# Fitting an antibody to a Streptomyces tRNA adenosine deaminase

How do you grip a surface where acids, arginines and greasy side chains lie side by side, many of them on loops? A binder has to pair the charges and cover the nonpolar patches without crowding either. That is the problem posed by this site on a tRNA adenosine deaminase from an unclassified Streptomyces.

Here is the target, possibly one domain of the protein: MYFAALLTLTEDGWVASDTELDDVETLADLTDLARDASPDADTVLVFIEQEDAWFGIVRVEGEDDPRIYVSDGAAAARSSYGEILTRELLGDDPSDAPDLDALDLDGTEDGEPDDETEEDTETGAVPAAPLGDRRILDDLGLAEKELLDLDTDVLSEIAEALGAAEVLEAVR

We start from this antibody Fv: VH: QVQLQESGPGLVAPSQSLSITCTVSGFRLTYFEVNWVRQPPGKGLEWLGMIDATGSTYYNSALKSRLSISKDNSKSQVFLKMNSLHTDDTARYYCARNLNFAADYWGQGTTLTVSS VL: DIVLTQSPASLSASVGETVTITCRASGNIDNLVAWYQQKQGKSPQLLVYYANYLADGVPSRFSGSGSGTQYSLKINSLQPDDFGSYYCQHDVSYLATFGGGTKLEIK

Predicted starting complex, target first:
Amino acid sequence: MYFAALLTLTEDGWVASDTELDDVETLADLTDLARDASPDADTVLVFIEQEDAWFGIVRVEGEDDPRIYVSDGAAAARSSYGEILTRELLGDDPSDAPDLDALDLDGTEDGEPDDETEEDTETGAVPAAPLGDRRILDDLGLAEKELLDLDTDVLSEIAEALGAAEVLEAVR
Amino acid sequence: QVQLQESGPGLVAPSQSLSITCTVSGFRLTYFEVNWVRQPPGKGLEWLGMIDATGSTYYNSALKSRLSISKDNSKSQVFLKMNSLHTDDTARYYCARNLNFAADYWGQGTTLTVSS
Amino acid sequence: DIVLTQSPASLSASVGETVTITCRASGNIDNLVAWYQQKQGKSPQLLVYYANYLADGVPSRFSGSGSGTQYSLKINSLQPDDFGSYYCQHDVSYLATFGGGTKLEIK
């Protein structure tokens, strides 16, 4: 069960709308969704929550690169929309690091030839911990420690901190 | 695969300046913080400072008058500059990716020797 | 600024023993504590973050605990590969500091 919402900061305060993620396959799709909601470079927060598992925030301001926070990387990576965020935060498949062989940062520092890089520990496991921009809401009134401590009723607590609680309740 | 690699001058005279480059791969600097940490020979770790995803910088209060951290997101590089070097600045210098208030990936470090 | 006092500074132990290293903060750090292992001549490696979460690949014989100003790293059933130096770190209010370190030596 996922809940998704857009929160747009306007001159008159926050405006909320629910949204559908059915056609979202990439971060670029989420970013476009947010920019369509506020073409004038307002701050738009895309909030995604899976009950009892994880939440994510994508913050879009104009044409800037999006900022991303995920409350639990491992939980998010096992879900369809969470994987979109965790894939972006953690980067591409490590097998596509073509020119770093010249620097040889992995176990071959002293020229060790063993190529032990095939060790089975390179799973790329996503940590069961927050990922991304821990200051994503700091300037909006939710300090990073408060964000990291969110546990239950997360969207309501965020909305209260931002001054958007009534607006969010109207769309739920 | 996340990797960080430090590159620096190795040997520098006192009173000169240090410039070290951290080249990263496997993650984007627009999403992660990078710390700078040093370790004098036979001693513990000392945090120098960090640059966050938005480009804001924070410094060890004892050293901040001599430190400057910057980055180039498009080149995947973070830069450390330190002025007015002293022999006590002799150390191994590391860059490290910060995740959840912890440095989860570290470079191999580069050794700086400050000697006349 | 918050100061971390790490103890003991040095510890000798045998394979199979259980050891505990402590880290005391001069102010509340709200579980924003990490523990690192550093073997001789190597870079530090993350063991524990957010006080009690194990980093990927870290054996379950390592555990972190604590709250407020008092934190500990426990290593059960020491293995030969566990000898080296251990550091705690906090990262509160955008400023980080390390504890002074604990050198764990084979007895």

Every structure and binding outcome here is a computer prediction, not a measurement. Residues are numbered sequentially along each chain, with no antibody numbering scheme. Binder residues carry VH or VL, and each trial is compared with the current lead, initially the starting Fv.

## The rim of CDR-H1 and CDR-H2

Our first trial is VH R28Q. The arginine, in CDR-H1, forms salt bridges with target D65 and E88. This mutation is expected to reduce affinity. The complex cannot be modelled with confidence, so we have no new contacts to inspect, but neutral glutamine presumably cannot replace a positive charge beside these acids.

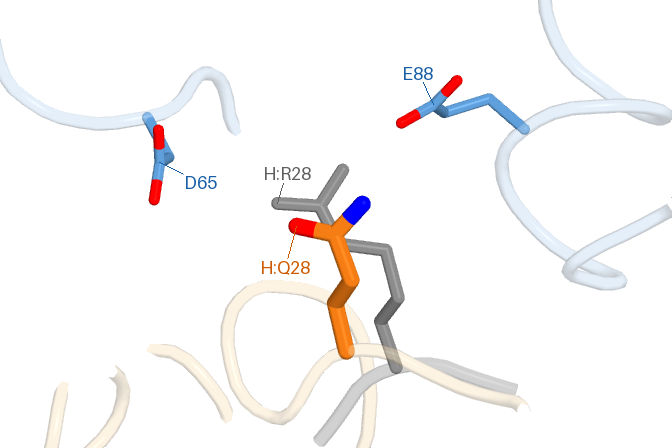
VH R28Q with target D65 and E88, showing the old side chain in gray, the new one in orange and target residues in blue. These views use one predicted model apiece and draw its polar contacts as dashes; the description keeps to bonds found in a majority of the models.

Next comes VH T54E in CDR-H2, where threonine only grazes target R67 and D133. The variant is expected to be a weaker binder, and its placement is also uncertain. Glutamate could in principle pair with the arginine, but repulsion from the aspartate may outweigh that.

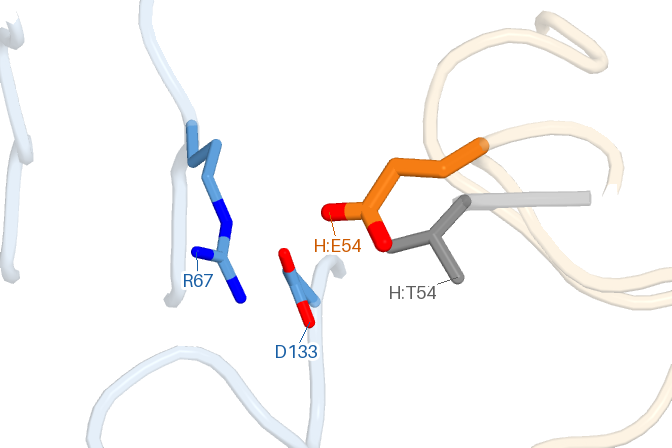
VH T54E with target R67 and D133.

## Around the target's arginine-bearing loop

In CDR-H3 we try VH L99F, replacing a leucine that rests against target L131. The prediction is reduced affinity, with no reliable arrangement of the complex. Both side chains are hydrophobic, so shape is the likely issue: a rigid ring may not fit where leucine does.

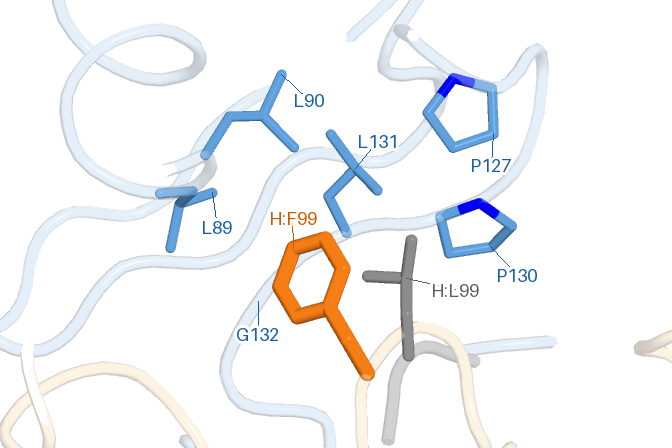
VH L99F with target L89, L90, P127, P130, L131 and G132.

Further along that loop, VH F101S removes a ring lying against target R134, E144 and L148. Expected affinity stays about the same, and we keep phenylalanine. The binder shifts, and serine hydrogen-bonds to target R134 and E144, perhaps making up for the lost packing.

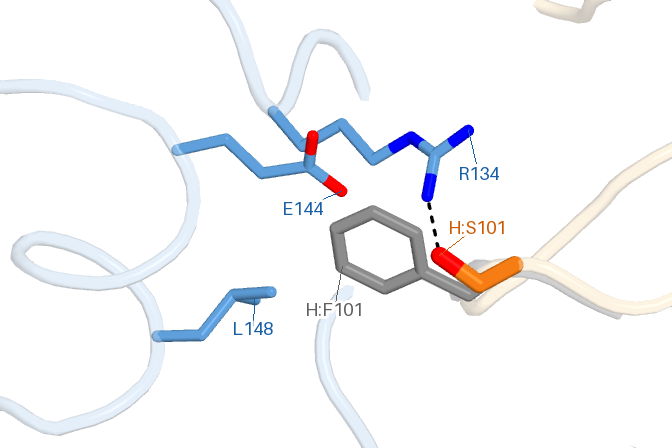
VH F101S with target R134, E144 and L148.

Now consider VH A53V, at a CDR-H2 alanine with no steady contact. This is expected to enhance affinity, and the variant becomes the current lead. Valine meets target D133, the binder repositions, and VL Y49 loses contact with target A129. The extra methyl groups probably fill unused space, though the repositioning may also contribute.

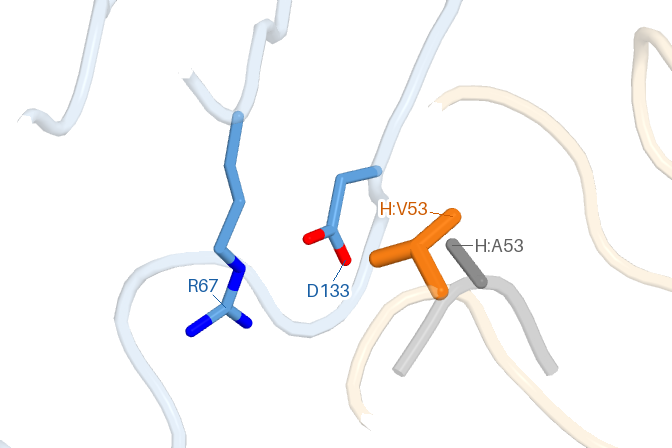
VH A53V with target R67 and D133.

We return to CDR-H3 with VH F101V. In the current lead, the ring contacts target R134 and L148. Predicted binding is essentially unchanged, so phenylalanine stays. Valine keeps only the contact with target R134, while the backbone of VH N100 gains a hydrogen bond to that arginine and VL Y53 reaches target A129. Taken with the serine result, this suggests that the ring is dispensable when other contacts compensate.

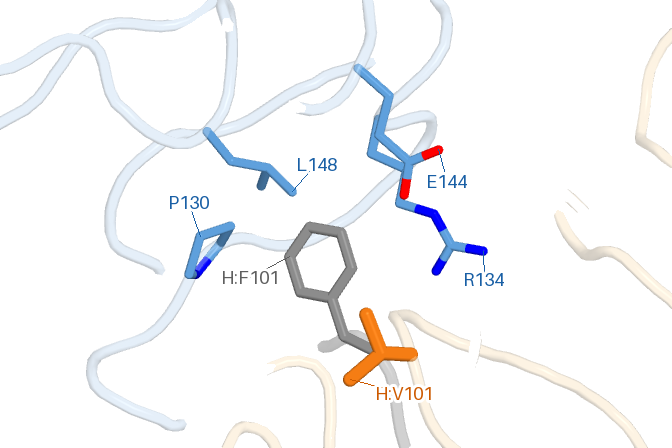
VH F101V with target P130, R134, E144 and L148.

Next door is VH N100S. The asparagine, which began hydrogen-bonded to the backbone of target P130, now merely brushes target P127, P130 and L131. The variant is expected to be a stronger binder, and we carry it forward. Serine restores that hydrogen bond, VL L32 meets target L148, and VL Y49 regains target A129. The shorter donor plausibly lets these surfaces settle together.

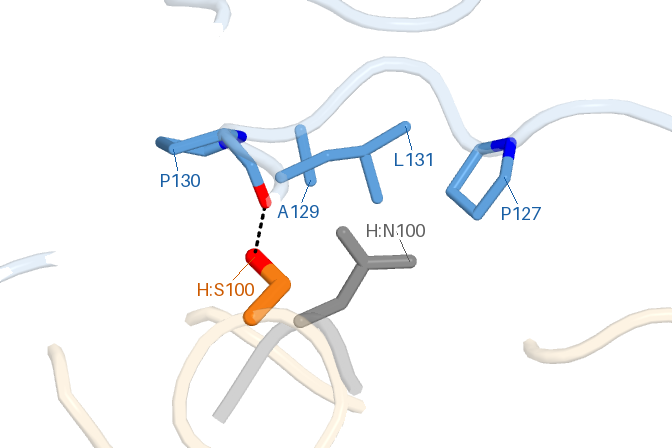
VH N100S with target P127, A129, P130 and L131.

Across in CDR-L3, VL S93N changes a serine in glancing contact with target E144. We expect similar affinity and retain serine. Asparagine makes the same faint contact, so its amide seems to add nothing.

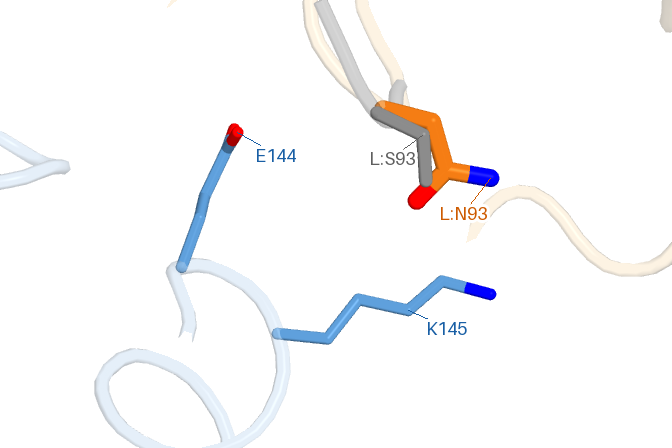
VL S93N with target E144 and K145.

VH Y58F takes the hydroxyl off a CDR-H2 tyrosine that just reaches target R135. Predicted affinity holds level, and the mutation is set aside. Phenylalanine lies against the arginine, and VL D56 picks up target A125. These added contacts bring no evident benefit, and the hydroxyl appears unimportant.

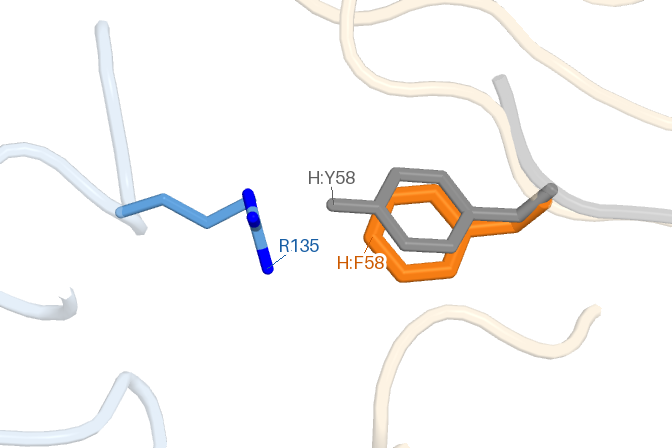
VH Y58F with target R135.

## The flanking loops: H1, H2 and L2

Our next trial, VH F32L, alters a CDR-H1 ring that sits against target L89. Leucine is expected to enhance affinity, and it joins the current lead. It preserves that contact while its surroundings adjust. VH Y31 loses its hydrogen bond to target E88 but meets target P66, VH R97 hydrogen-bonds to the backbone of target L90, and VL D56 contacts target A125. A smaller hydrophobe probably lets the neighboring residues approach more closely.

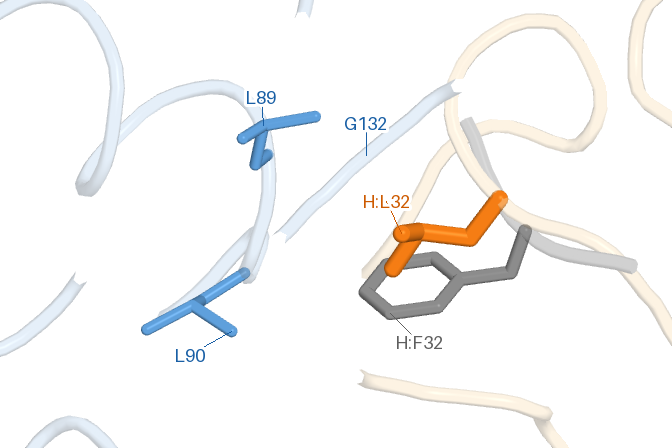
VH F32L with target L89, L90 and G132.

With VH S56D, we put a charge on a CDR-H2 position that has no persistent target contact. Little change in affinity is expected, and serine remains. Aspartate finds no partner either, which likely explains the indifference.

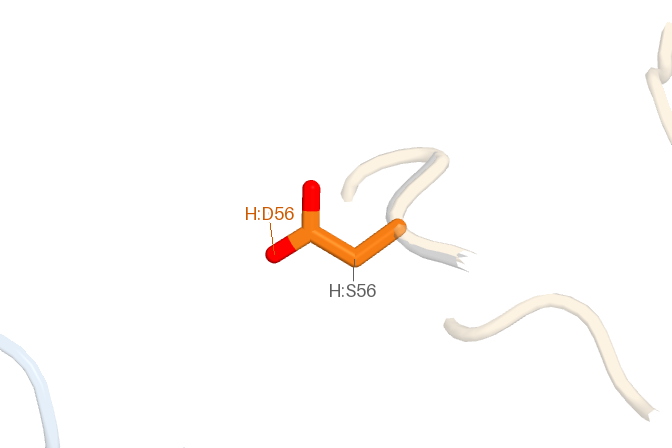
VH S56D, with the old binder overlaid on the new pose and no target residue near enough to draw.

In CDR-L2, VL D56G removes the side chain touching target A125. The variant is expected to bind about as well, and is not adopted. Glycine only skims target L100 and A125, suggesting that the aspartate's contact is worth little.

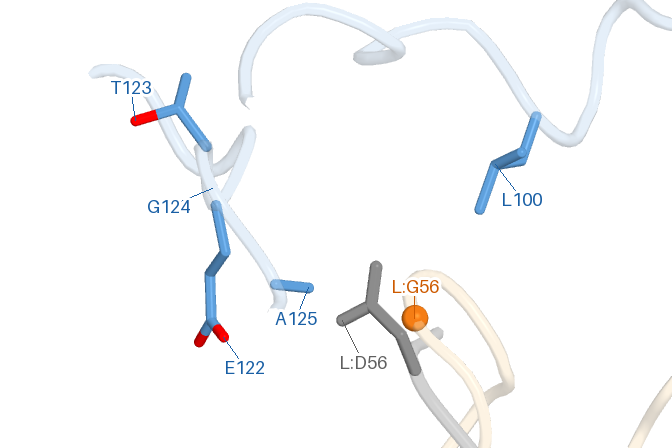
VL D56G with target L100, E122, T123, G124 and A125.

VL D56E instead lengthens that same aspartate beside target A125. Expected affinity is again comparable, so aspartate stays. Glutamate touches target G124 and hydrogen-bonds to the backbone of target A125, while VH R97 loses its bond to target L90. These changes may cancel, but together with the glycine result they point to a tolerant position.

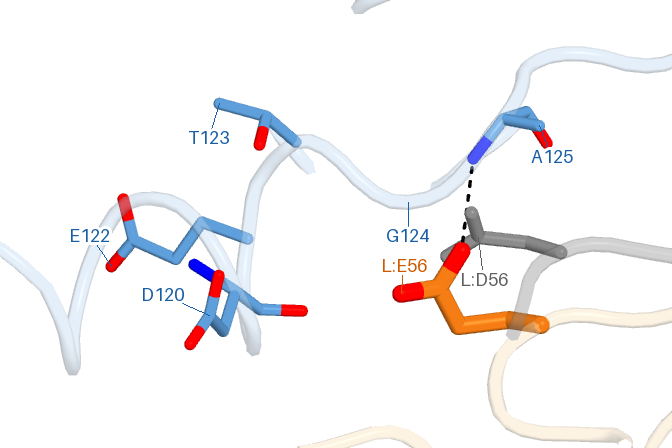
VL D56E with target D120, E122, T123, G124 and A125.

VH F27L replaces a CDR-H1 phenylalanine that makes no lasting contact with the target. This variant is expected to be a weaker binder, and we keep the ring. Leucine reaches target G91, VH S100 meets target P127, and VH R28 switches its salt bridge from target D65 to E88. Meanwhile, VH T30 loses its hydrogen bond to target D65, and VH L32 leaves target L89. The ring probably supports the loop that positions these neighbors.

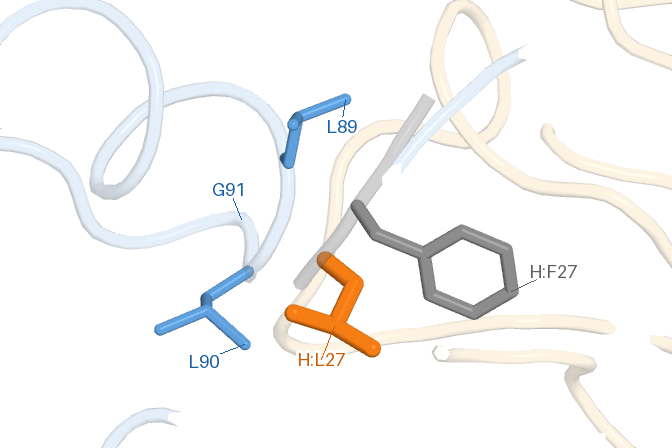
VH F27L with target L89, L90 and G91.

## The assembled interface

The best design carries VH F32L/A53V/N100S. Its interface is modelled with confidence, and it is expected to be a far stronger binder than the starting Fv.

Its sequence is: VH: QVQLQESGPGLVAPSQSLSITCTVSGFRLTYLEVNWVRQPPGKGLEWLGMIDVTGSTYYNSALKSRLSISKDNSKSQVFLKMNSLHTDDTARYYCARNLSFAADYWGQGTTLTVSS VL: DIVLTQSPASLSASVGETVTITCRASGNIDNLVAWYQQKQGKSPQLLVYYANYLADGVPSRFSGSGSGTQYSLKINSLQPDDFGSYYCQHDVSYLATFGGGTKLEIK

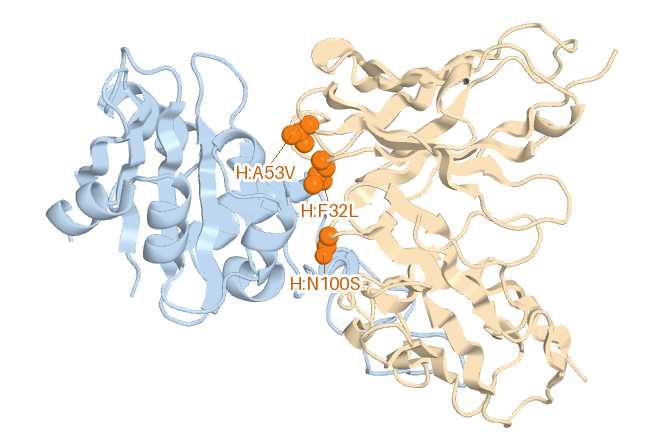
The whole final complex, with the target in pale blue, the binder in pale orange and side chains that differ from the start as orange spheres.

So what does this target want? The predictions favor a positive charge at VH R28, facing target D65. They favor aliphatic side chains of moderate size: leucine at VH 32 against target L89, leucine at VH 99 against target L90 and L131, and valine at VH 53 beside target D133. At VH 100, they prefer serine, a short donor to the backbone of target P130.

Target R134 and R135 are met by the acids VH E33, VH D52 and VL D91, while light-chain tyrosines line target P127 to P130. These contacts appear in the final model, but no trial tests them directly. VH 56, 58 and 101 and VL 56 and 93 tolerate the substitutions tried.

The predictions argue against neutralizing VH R28, putting glutamate at VH 54 or placing a ring at VH 99. They also argue against shrinking VH F27, which seems to matter even without a steady contact of its own.